The target is an MSMEG_6728 family protein from Actinomycetes.

Target sequence: MQTFLPVPDLRASARALDSKRLGKQRIETLQIMRALTVPGYGWQHHPAVRMWRGYRPAVMAYQRETCDAWTDRGYADTCLEKTEAALALDPEDAAR

Starting binder: NIIKEYLDSKEFRKFLKKLIKKLKGVDPEEVIKKLKKMSPKEFIEELKKLSGGKVEKKLSGYKLFLEDFEENPEFFEISDIQEQFDDLSYALNQ

All structures and binding effects described here are computational predictions, not experimental measurements.

## Round 1

N72A + F75W is predicted to bind worse than the starting design, which remains the reference. In the original binder loop, N72 rests against target I27, while F75 nestles among target G23, K24, I27 and W70 and makes a backbone hydrogen bond to K24. The mutant cannot be placed reliably. Tryptophan may be too bulky here, but the two effects are not separated.

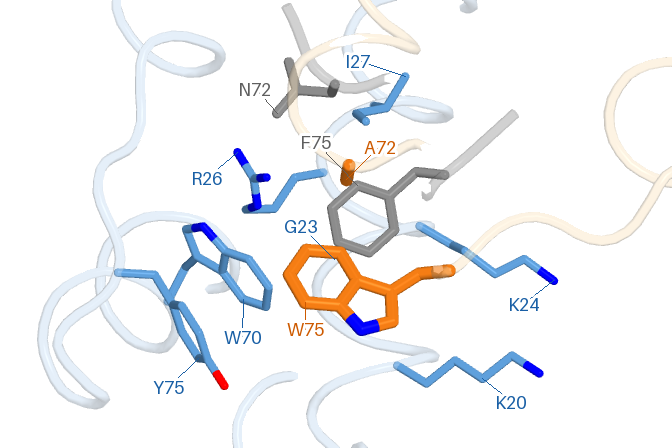
F75W and N72A near target K24, I27 and W70, with old side chains gray, new ones orange and target residues blue. The close-ups each come from a single predicted structure, whose polar contacts are dashed; some don't hold up in repeat predictions, and the text doesn't count them.

## Round 2

G61H + F75Y has a negative predicted effect and is dropped. Binder G61 only grazes target G40 and Y41. Histidine adds bulk there, while tyrosine brings a hydroxyl into the largely nonpolar contacts of F75. Either could explain why the binder's placement becomes uncertain.

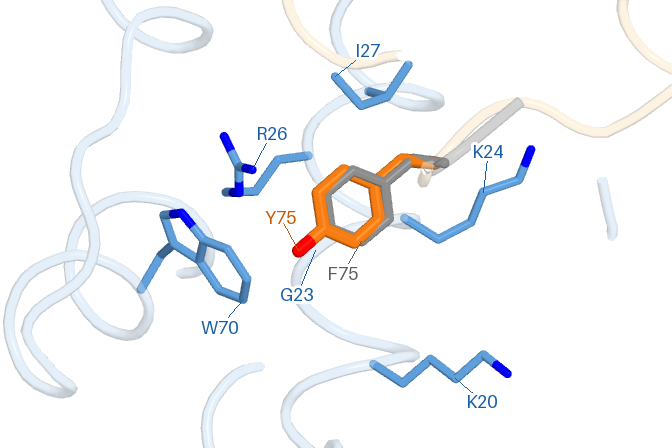
F75Y beside target G23, K24, I27 and W70.

## Round 3

With F65T + D68T + E83R, predicted binding is weaker, so the reference stands. Binder D68 forms salt bridges with target R34 and K82, F65 brushes target Q31 and Y41, and E83 lies against target W43. No dependable arrangement emerges for the mutant. Losing the charge at 68 is a plausible cause, though not an isolated one.

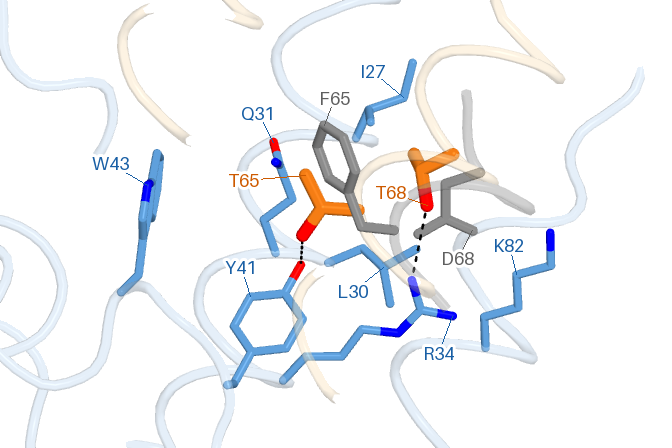
D68T and F65T with target Q31, R34, Y41 and K82.

## Round 4

L88I is predicted to bind better and becomes the reference. Neither side chain, in the binder's last helix, makes lasting contact with the target. Isoleucine branches closer to the backbone than leucine, but the contacts do not explain the gain.

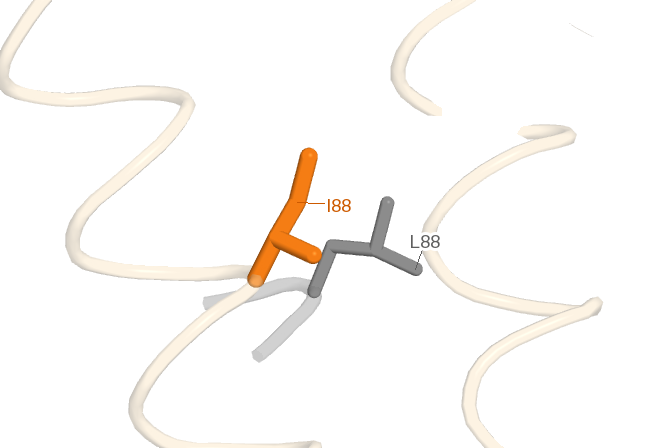
L88I, with no target residue close enough to draw.

## Round 5

D68S + E77A makes predicted binding much weaker and is discarded. Serine cannot replace the salt bridges from binder D68 to target R34 and K82, and alanine removes a loop acid that skims target K24. The mutant has no well-defined position, perhaps because it offers less negative charge to these basic residues.

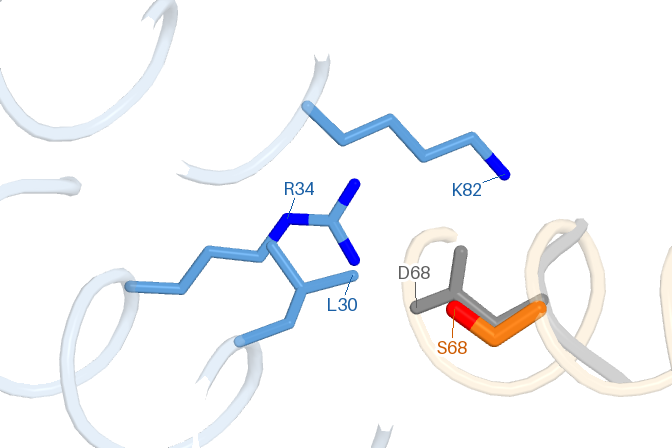
D68S laid onto the earlier design's pose, near target L30, R34 and K82.

## Round 6

For N72I, the predicted effect is negative, and asparagine stays. Binder N72 leans on target I27, so a hydrophobic replacement might seem suitable, yet the modelled complex becomes unreliable. This loop position may prefer a polar group or tolerate branching near the backbone poorly.

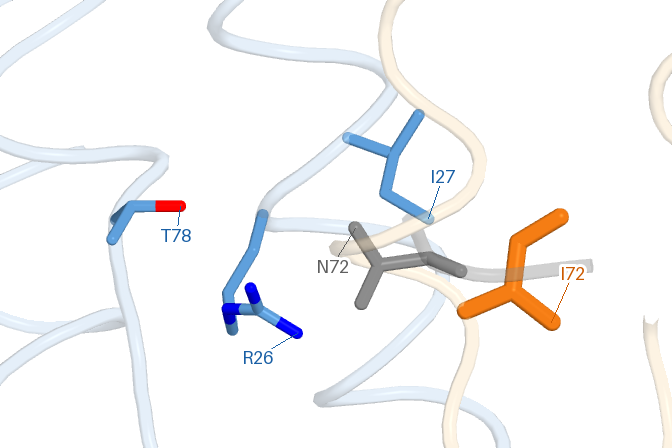
N72I beside target R26, I27 and T78.

## Round 7

D87N is predicted to bind worse and is not kept. In the last helix, binder D87 sits against target G42 and W43. Asparagine has nearly the same shape but leaves the binder's placement in doubt. That suggests the carboxylate matters, although it forms no salt bridge with the target.

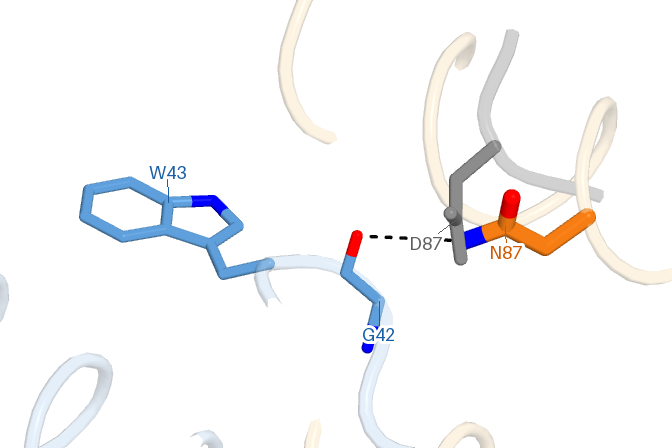
D87N beside target G42 and W43.

## Round 8

F65L + N72H has a strongly negative predicted effect, leaving the reference unchanged. Leucine removes an aromatic ring from binder position 65, which lightly touches target Q31, while histidine puts a ring beside target I27. Without a trustworthy model of the complex, neither mutation can be singled out.

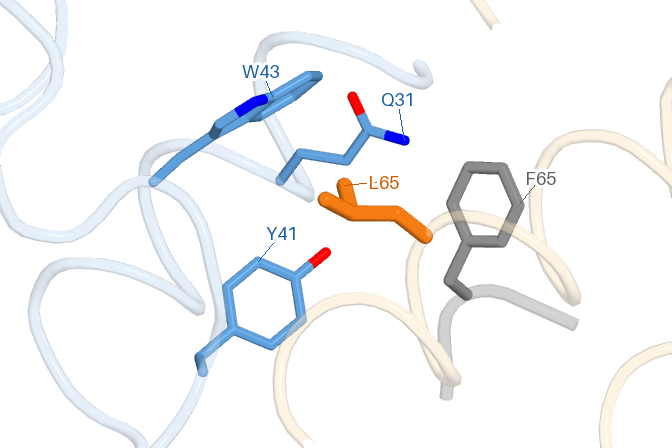
F65L near target Q31, Y41 and W43.

## Round 9

With N72E, predicted binding is much stronger, and this design becomes the reference. Binder E72 keeps the contact with target I27 and adds a salt bridge to target R26. Glutamate probably suits both neighbours: its methylene groups can meet isoleucine while its carboxylate reaches arginine. Elsewhere, binder K57 settles against target P39 and G40, and binder K58 hydrogen-bonds to the P39 backbone.

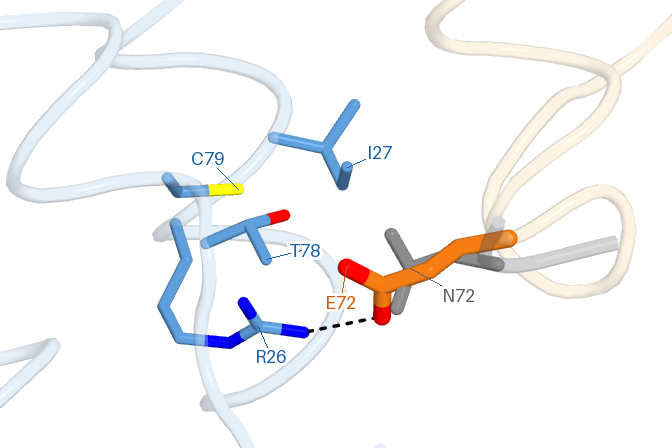
N72E with target R26, I27, T78 and C79.

## Round 10

I78L leaves predicted binding about the same and is not adopted. Neither residue at this position in the last helix steadily touches the target. Binder E83 gains a hydrogen bond to target W43, while the new K57 and K58 contacts disappear. These changes may offset one another or simply matter little.

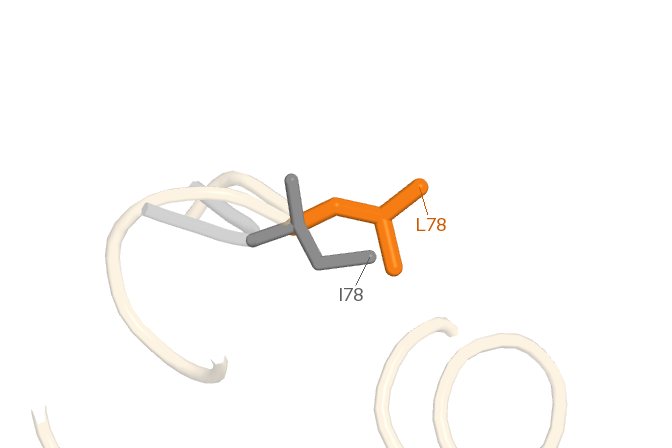
I78L, with no target residue within drawing range.

## Round 11

F43I + K58N + Q84Y is predicted to bind worse and is set aside. Binder K58 hydrogen-bonds to the backbone of target P39 and Y41, whereas N58 merely grazes target G40. Binder Y84 trades glutamine's hydrogen bond to the target G42 backbone for packing against Y41 and W43. Binder position 43 makes no steady target contact either way.

Among other shifts, binder D80 approaches the like-charged target E28. Repulsion and lost hydrogen bonds may together outweigh the new contacts.

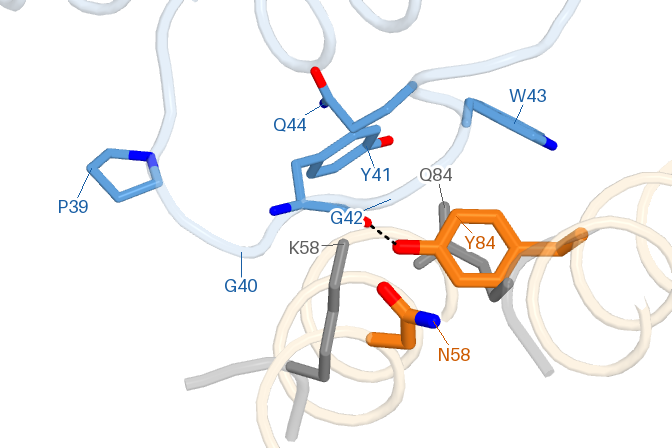
Q84Y and K58N along target P39, G40, Y41, G42 and W43.

## Round 12

I44V + K58N + Y62L has a positive predicted effect, and all three mutations enter the reference. This time binder N58 hydrogen-bonds to the target G40 backbone, while binder positions 44 and 62 stay off the interface. Binder E83 and D87 gain hydrogen bonds to target W43 and its backbone, respectively, although binder K57, F65 and Q84 lose some contacts. K58N is thus tolerated in this combination, but no single mutation can claim the gain.

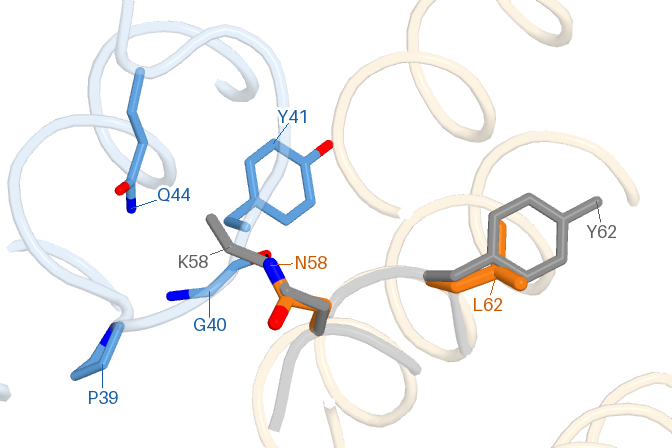
K58N and Y62L with target P39, G40, Y41 and Q44.

## Round 13

D68N + E71I is predicted to bind far worse and is rejected. On the binder's fifth helix, D68 pairs with target R34 and K82, while E71 pairs with K82 and hydrogen-bonds to target T78. With both charges removed, no convincing bound arrangement remains. Every variant lacking D68 fares poorly, suggesting that this acid matters, although it is never changed alone.

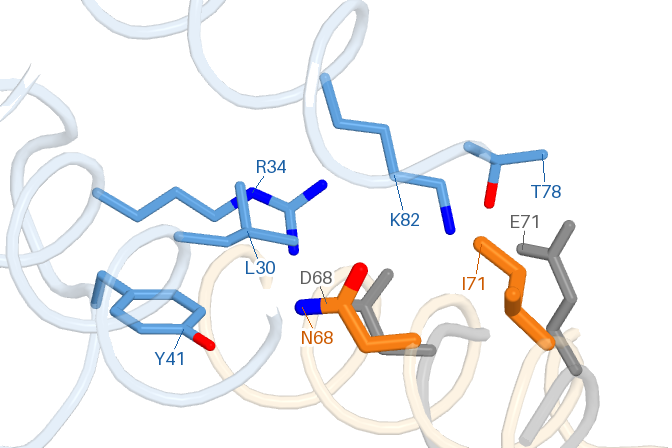
D68N and E71I laid onto the earlier design's pose, near target R34, T78 and K82.

## Round 14

For G61V, the predicted effect is roughly neutral, so glycine stays. Valine extends a glancing contact with target Y41 into packing against target V38, G40 and Y41. Binder L64 and F65 also gain contacts, but E83 loses its hydrogen bond to target W43. Extra packing need not mean stronger predicted binding.

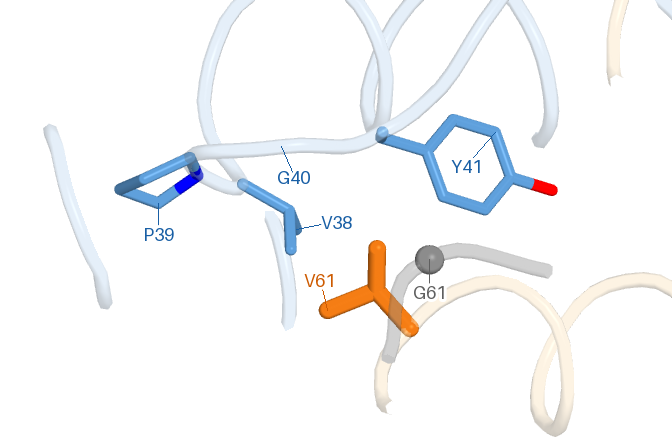
G61V beside target V38, P39, G40 and Y41.

## Round 15

E72V gives much weaker predicted binding, and glutamate is retained. The salt bridge to target R26 vanishes, valine finds no stable contact, and the binder shifts position. Together with N72I and N72E, this suggests that the site rewards reach and negative charge over hydrophobicity.

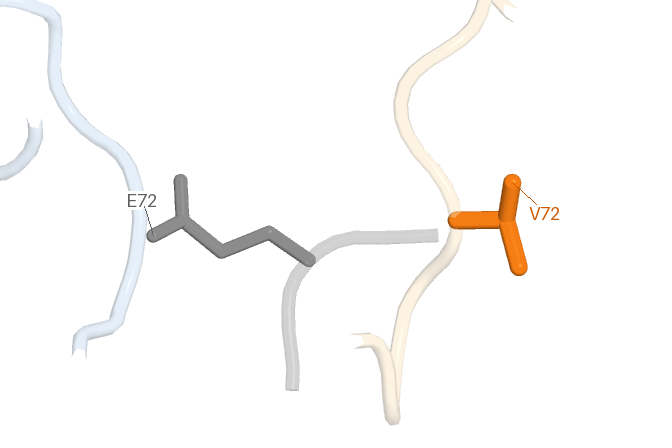
E72V with the old binder laid onto the new pose and no target residue close enough to draw.

## Round 16

K22H + L23R is predicted to bind better and becomes the reference. Both positions lie in a binder loop with no persistent target contact before or after. An effect on the binder's own fold or surface is possible, but the contacts offer no explanation.

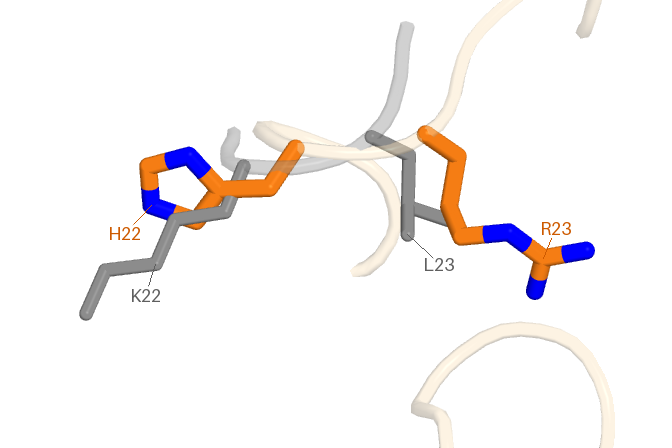
K22H and L23R, with no target residue near enough to show.

## The resulting design

The best design carries K22H + L23R + I44V + K58N + Y62L + N72E + L88I. It is predicted to bind far better than the start, with a confidently modelled interface.

Final binder: NIIKEYLDSKEFRKFLKKLIKHRKGVDPEEVIKKLKKMSPKEFVEELKKLSGGKVEKNLSGLKLFLEDFEEEPEFFEISDIQEQFDDISYALNQ

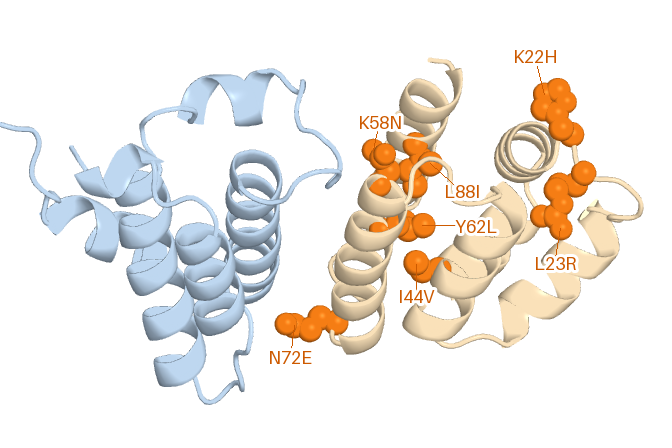
The whole final complex, with the target pale blue, the binder pale orange and side chains that differ from the start as orange spheres.

The predictions favor binder acids facing the target's basic residues: E72 with R26, D68 with R34 and K82, and E71 with K82. Glutamate at 72 has the most direct support. Beside these acids, they favor keeping phenylalanine at binder position 75, against target G23, K24, I27 and W70, with binder F76 also covering I27. The binder's last helix presents polar D80, E83, Q84 and D87 to target W43, with aspartate preferred over asparagine at 87.

The predictions argue against branched hydrophobic residues at 72 and, on the evidence of combined mutations only, against larger rings at 75 or neutralizing 68 and 71. Added bulk at 61 brings no predicted benefit, whereas some changes outside the interface do.